The target is a phosphotransferase from Gammaproteobacteria, or possibly one domain of it. Its binding site consists of a helix, a neighbouring strand with backbone available for pairing, and the loops around them.

Target sequence: MRFIFYLYERKTPYNEFNLYYYCTTMNDKVLNQTQFAHLIPHAGSMMLIDQVDSWSDKQINCSTQSHLASDNPLRLNNSLSAMHLIEYGAQSMAIHGGLLSGQSSPGFLAAVRGAHFHIDNLDTITSSLHIEACAELKIENGAVYAFRIIDSHNVLLLDARATVIHTQA

The starting design is a 78-residue minibinder: ESSDSDLPLFPFFIFSVDDEEDDFDLIYVRVSEEKWSKIREKKNDLLKEALDMIRSRTTDKERKEELRDKYEEILESI

All structures and changes in binding described here are computational predictions, not experimental observations.

At the outset, the binder's first strand lies against target His42, Met46 and Leu74 and reaches Met83 and Ile86 on the target helix. Its second strand pairs with the target backbone at Ala110 and Val112, while its first helix runs from target Leu74 past Met83 to the loop carrying Phe117 and Asp120. Each variant is made from, and compared with, the best design so far, which we call the incumbent.

## Variant 1: Pro11 to Arg

Mutating Pro11 to Arg in the binder's first strand is expected to hurt. Proline rests against target Leu74, whereas arginine forms a salt bridge with target Glu87. The binder settles differently, with Leu9 losing target Pro41 and His42, and Phe10 losing target Pro73. The new charge pair apparently cannot pay for unseating the strand, so proline stays.

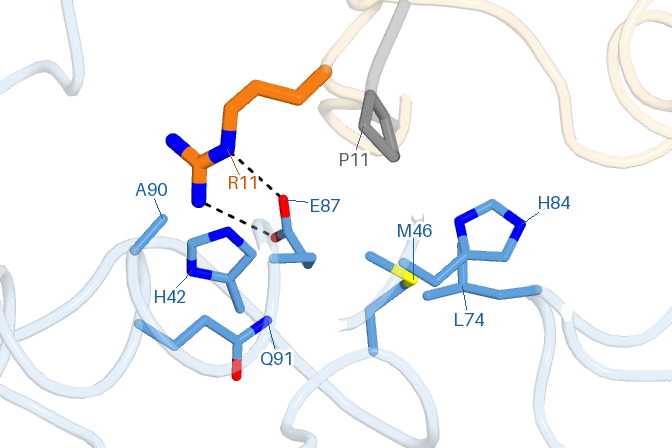
Binder Pro11 to Arg, with the old side chain in gray, the new one in orange, and target residues including Leu74 and Glu87 in blue. These views use one predicted model apiece and draw its polar contacts as dashes; a bond that most other predictions lack is treated as absent in the text.

## Variant 2: Ile54 to Leu

With Ile54 to Leu in the first helix, predicted affinity is about the same. Leucine keeps target Met83 and Phe117 but gives up Ala115, and binder Arg55 adds contact with target Asp120. Either isomer seems able to cover this hydrophobic patch, and the incumbent stands.

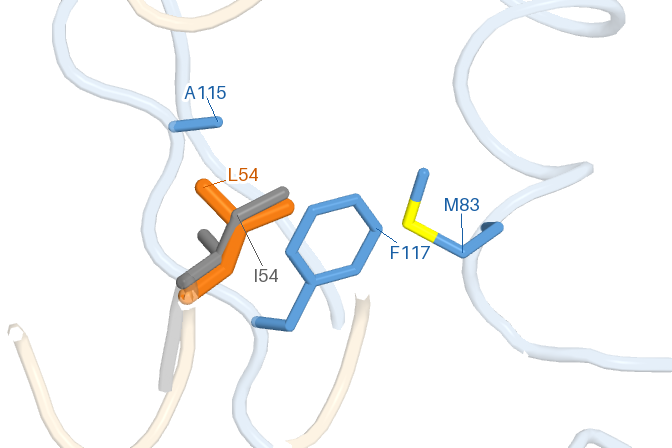
Binder Ile54 to Leu beside target Met83, Ala115 and Phe117.

## Variant 3: Ala50 to Phe and Arg55 to Asp

Combining Ala50 to Phe and Arg55 to Asp in the first helix gives a variant predicted to bind far worse. In the incumbent, Ala50 only grazes target Met83, while Arg55 hydrogen-bonds to the backbone of target Phe117 and His118 and forms a salt bridge with Asp120.

The variant cannot be placed reliably on the target. Aspartate may repel Asp120 and phenylalanine may crowd Met83, but the two effects cannot be separated here. Neither mutation is kept.

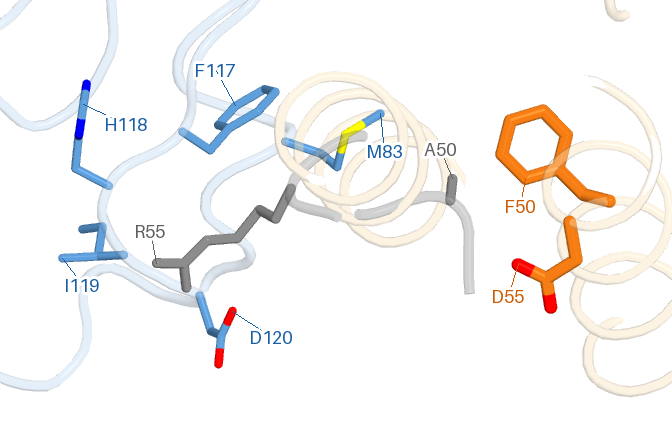
Binder Ala50 to Phe and Arg55 to Asp, laid onto the incumbent's pose near target Met83, Phe117 and Asp120.

## Variant 4: Leu9 to Ile and Phe10 to Tyr

Together, Leu9 to Ile and Phe10 to Tyr in the first strand are expected to help. Ile9 retains target Pro41 and His42 and adds Met46; Tyr10 retains target Met46 and Pro73 but loses Leu74. A beta-branched residue suits a strand, and tyrosine suits a partly exposed edge, so either could contribute. Both pass into the new incumbent.

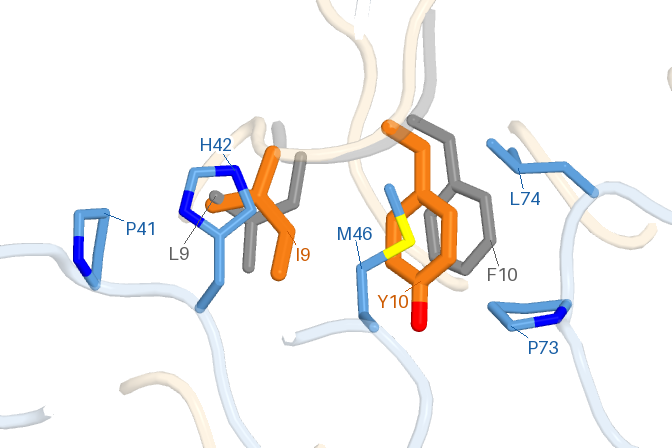
Binder Leu9 to Ile and Phe10 to Tyr with target Pro41, His42, Met46, Pro73 and Leu74.

## Variant 5: Phe24 to Tyr

Changing Phe24 to Tyr in the second strand leaves predicted affinity essentially unchanged. Phenylalanine only brushes target Val112 and Arg113, and tyrosine is similarly loose beside Arg113 and Gly114. Elsewhere, binder Pro11 gains target Met46 while binder Phe13 loses target Ile86. The hydroxyl finds no evident partner, and the mutation is dropped.

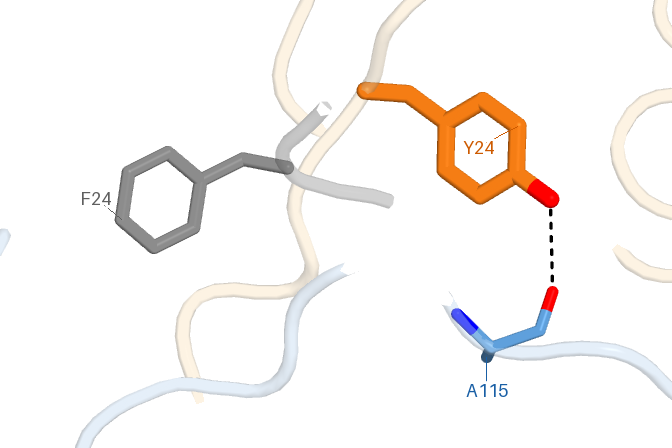
Binder Phe24 to Tyr near target Ala115, with the old binder laid onto the new pose.

## Variant 6: Tyr28 to Phe

The variant carrying Tyr28 to Phe, also in the second strand, is predicted to bind about as well as the incumbent. Removing the hydroxyl removes a hydrogen bond to target Glu87. The ring also leaves target Ile86, although contact with Leu109 and the backbone bond to Ala110 survive. This suggests that tyrosine's bond to Glu87 is worth little in this pose. The incumbent keeps Tyr28.

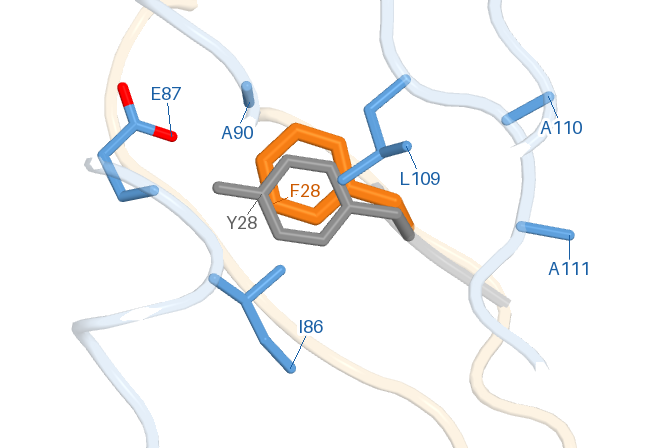
Binder Tyr28 to Phe among target Ile86, Glu87, Leu109 and Ala110.

## Variant 7: Asp23 to Glu

Predicted affinity is higher with Asp23 to Glu in the second strand. Aspartate forms a salt bridge with target Arg113, whereas the longer glutamate simply lies against it, which hardly explains a gain.

The answer may lie further along the binder. Phe24 now reaches target Met83 and Ile86, and Pro11 gains target Met46, while Leu26 loses its backbone bond to target Val112 and Tyr28 leaves target Ile86 and Leu109. The second strand appears to reseat itself, plausibly burying Phe24 more effectively. Glu23 is carried forward.

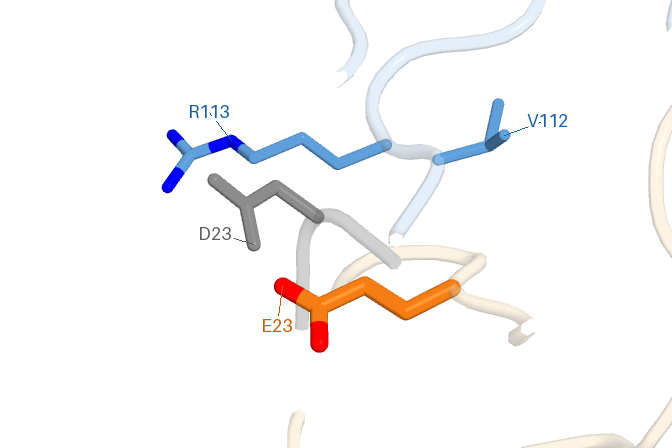
Binder Asp23 to Glu beside target Val112 and Arg113, with the old binder laid onto the new pose.

## Variant 8: Ile54 to Val and Arg57 to Tyr

Pairing Ile54 to Val in the first helix with Arg57 to Tyr in the following loop is expected to make little difference. The smaller valine keeps target Phe117 but loses Met83 and Ala115. Tyrosine stays against target His116 without arginine's hydrogen bonds to that residue and the Ala115 backbone. These contacts may be dispensable, or offset by a new one between binder Leu26 and target Ala110. Neither mutation is adopted.

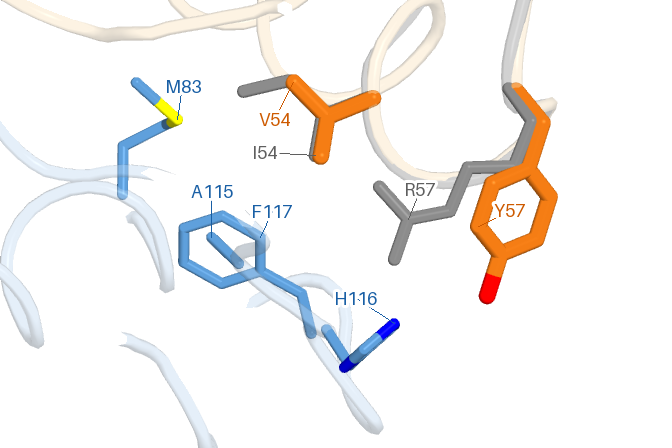
Binder Ile54 to Val and Arg57 to Tyr with target Met83, Ala115, His116 and Phe117.

## Variant 9: Arg55 to Glu

With Arg55 to Glu in the first helix, predicted affinity is far lower. Arginine lies along target Phe117 and Ile119, donates a hydrogen bond to the Phe117 backbone and pairs with Asp120. Glutamate can supply neither polar interaction, and no dependable bound arrangement emerges. An acid facing Asp120 is the likely problem, and could also account for variant 3. Arg55 remains.

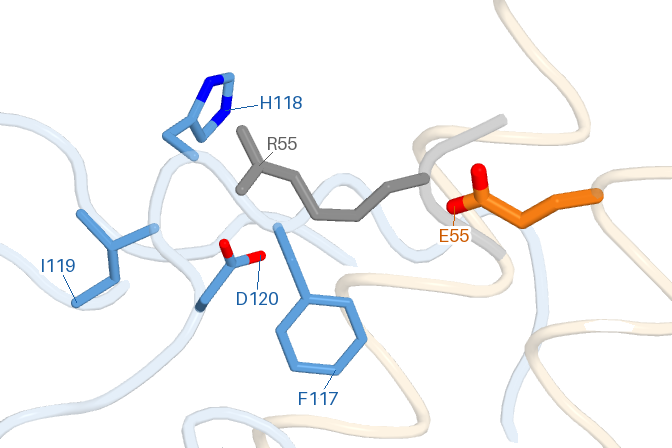
Binder Arg55 to Glu, laid onto the incumbent's pose beside target Phe117, His118, Ile119 and Asp120.

## Variant 10: Tyr28 to Glu

Mutating Tyr28 to Glu in the second strand is expected neither to help nor to hurt. In this incumbent, tyrosine sits among target His42, Glu87 and Phe108 and hydrogen-bonds to Glu87. Glutamate gives up those contacts and brings a like charge near Glu87, while binder Pro11 loses target Met46. The contacts do not explain why this is tolerated. The mutation is set aside.

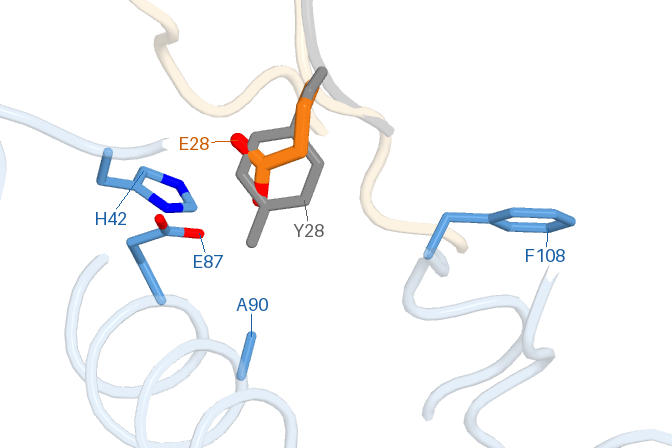
Binder Tyr28 to Glu among target His42, Glu87, Ala90 and Phe108.

## Variant 11: Leu7 to Ala

Trimming Leu7 to Ala, in the loop before the first strand, leaves predicted affinity about where it was. Neither side chain touches the target consistently, which fits the result, although binder Phe15 picks up target Met83. The incumbent is unchanged.

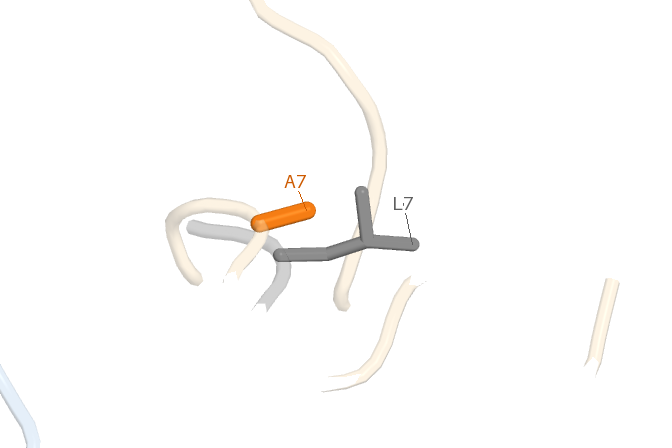
Binder Leu7 to Ala, with no target residue close enough to be drawn.

## Variant 12: Tyr28 to His

With Tyr28 to His in the second strand, the design is predicted to bind better. Histidine preserves the contacts with target His42, Glu87 and Phe108, including the hydrogen bond to Glu87, and adds hydrogen bonds to His42 and the Phe108 backbone. Binder Phe15 also gains target Met83, and binder Leu26 gains target Glu87.

The compact imidazole can both donate and accept, which probably suits this polar pocket. Since phenylalanine and glutamate each change little, the benefit seems to come from this wider network more than from any single bond to Glu87. His28 joins the incumbent.

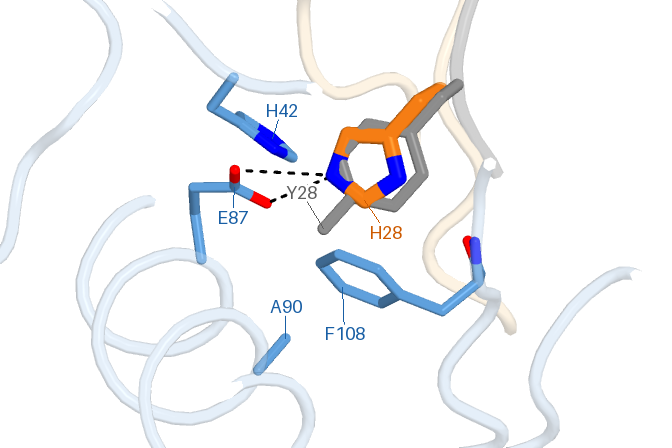
Binder Tyr28 to His among target His42, Glu87, Ala90 and Phe108.

## Variant 13: Pro11 to Lys and Leu26 to Asn

Pro11 to Lys in the first strand, together with Leu26 to Asn in the second, is expected to hurt badly. In the incumbent, Pro11 touches target Met46, Leu74 and Glu87, while Leu26 covers target Ile86 and Glu87 and pairs with the Ala110 backbone. The variant's placement is too uncertain to read contacts from. Making two nonpolar interface residues polar may disrupt packing, though the blame cannot be divided from this result. Both mutations are discarded.

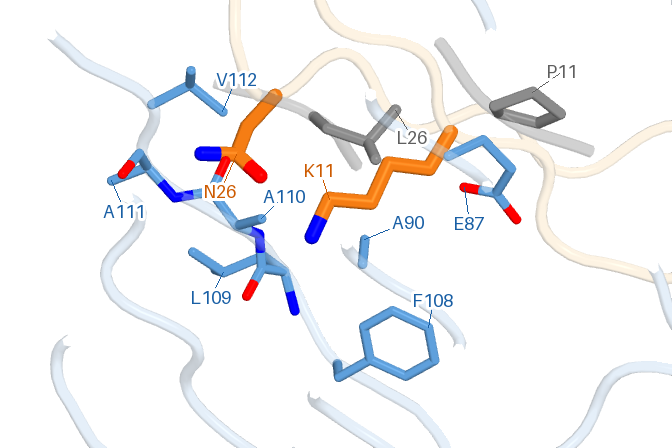
Binder Pro11 to Lys and Leu26 to Asn, laid onto the incumbent's pose near target Glu87, Phe108, Ala110 and Val112.

## Variant 14: Arg30 to Phe

Predicted affinity is much lower for Arg30 to Phe in the second strand. Arginine only skims target Pro41 and Pro106, and phenylalanine makes no lasting contact, so the direct interactions explain little. However, binder Leu26 loses target Glu87 and its backbone bond to Ala110, and binder His28 loses its hydrogen bond to target His42. The mutation may therefore disturb the seating of the strand. Arg30 is retained.

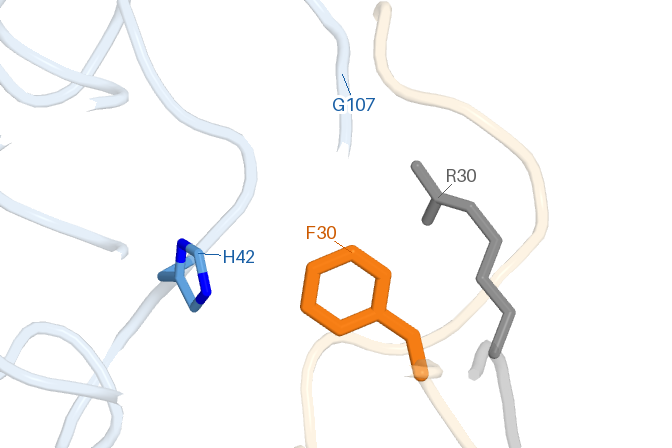
Binder Arg30 to Phe near target His42 and Gly107, with the old binder laid onto the new pose.

## Variant 15: Phe13 to Tyr

The variant with Phe13 to Tyr in the first strand is predicted to bind far worse. The ring still meets target Met83 and Ile86 and gains a hydrogen bond to His84, but the binder moves. Its Phe24 loses Met83 and Ile86, and the backbone bond to target Val112 passes from binder Phe24 to Asp25. Although binder Ile9 gains interactions with target His42 and Met46, accommodating the hydroxyl seems to cost more valuable hydrophobic packing. Phe13 stays.

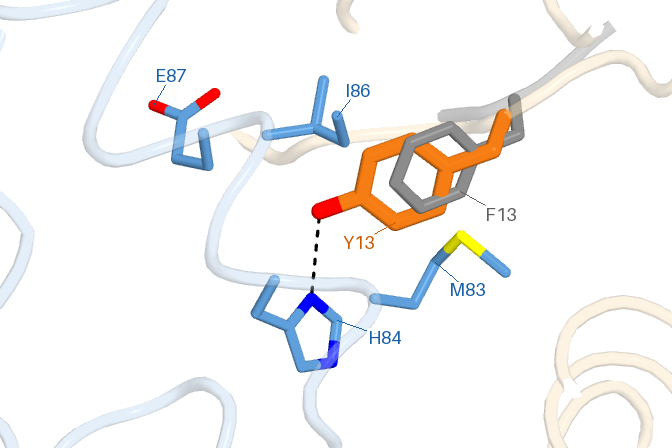
Binder Phe13 to Tyr against target Met83, His84, Ile86 and Glu87.

## Variant 16: Arg55 to Lys

Changing Arg55 to Lys in the first helix has little effect on predicted affinity. Lysine keeps the salt bridge with target Asp120 and contact with Phe117, while losing His118, Ile119 and the hydrogen bond to the Phe117 backbone. Set beside the two acidic replacements, this suggests that positive charge matters more here than arginine's additional contacts. The incumbent keeps arginine.

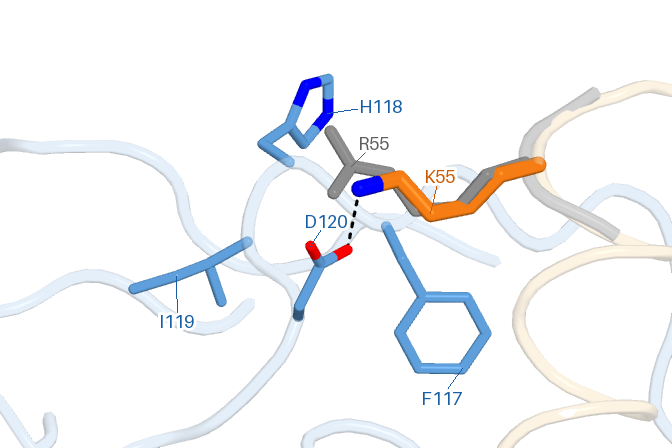
Binder Arg55 to Lys beside target Phe117, His118, Ile119 and Asp120.

## Variant 17: Leu26 to Asn

On its own, Leu26 to Asn in the second strand is expected to hurt. Asparagine keeps target Ile86 and the backbone bond to Ala110, and it hydrogen-bonds to Glu87. Yet binder His28 comes away from target His42, and binder Phe15 from target Met83, so leucine's nonpolar bulk may help position other residues. The loss is smaller than in variant 13, suggesting that Pro11 to Lys adds damage there. Leu26 is kept.

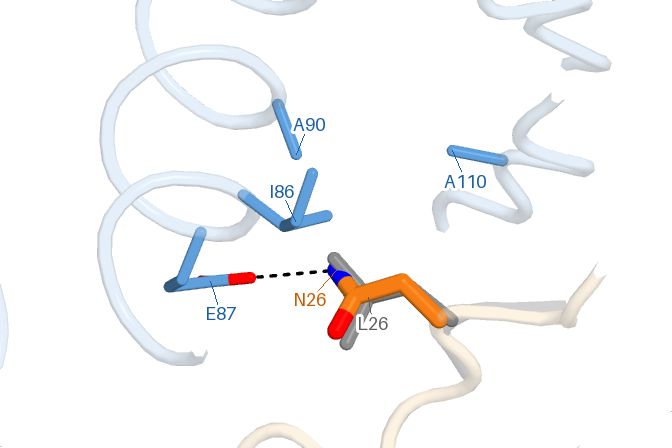
Binder Leu26 to Asn with target Ile86, Glu87, Ala90 and Ala110.

## The resulting design and what the target wants

The best design is variant 12, which carries Leu9 to Ile, Phe10 to Tyr, Asp23 to Glu and Tyr28 to His. It is predicted to bind far better than the starting design, and its interface is modelled with confidence.

Final sequence: ESSDSDLPIYPFFIFSVDDEEDEFDLIHVRVSEEKWSKIREKKNDLLKEALDMIRSRTTDKERKEELRDKYEEILESI

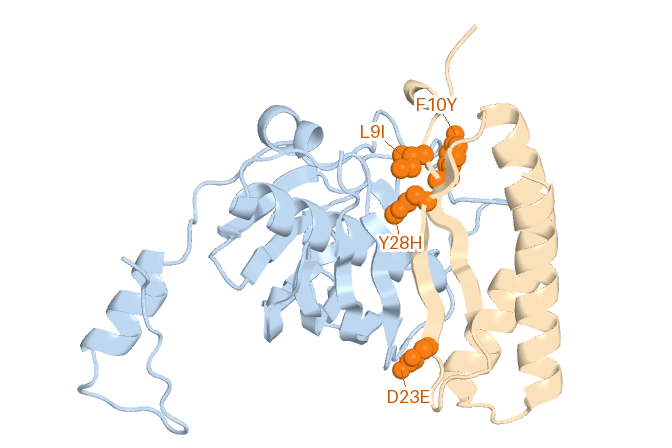
The whole final complex, with the target in pale blue, the binder in pale orange and side chains that differ from the start as orange spheres.

The predictions favor a hydrophobic centre over target Met83 and Ile86, supplied by binder Phe13, Phe24 and Leu26, with Leu47, Leu51 and Ile54 meeting Met83 from the helix. Binder Phe24 and Leu26 also pair with the target backbone at Val112 and Ala110. Glutamate is preferred to aspartate at binder position 23, perhaps for how it seats that strand, and Ile9 and Tyr10 are favored as a pair against the target's loops.

Around this centre, they favor a positive side chain at binder position 55, facing target Asp120, and histidine at position 28, linking target His42, Glu87 and the Phe108 backbone. Binder positions 7, 54 and 57 tolerate the replacements tried.

The changes to avoid in the binder, by the same predictions, are an acid at 55, a long basic residue in place of Pro11, a hydroxyl on Phe13, asparagine at 26 and phenylalanine at 30. On this target, a new hydrogen bond or salt bridge is expected to help only when the surrounding packing survives it.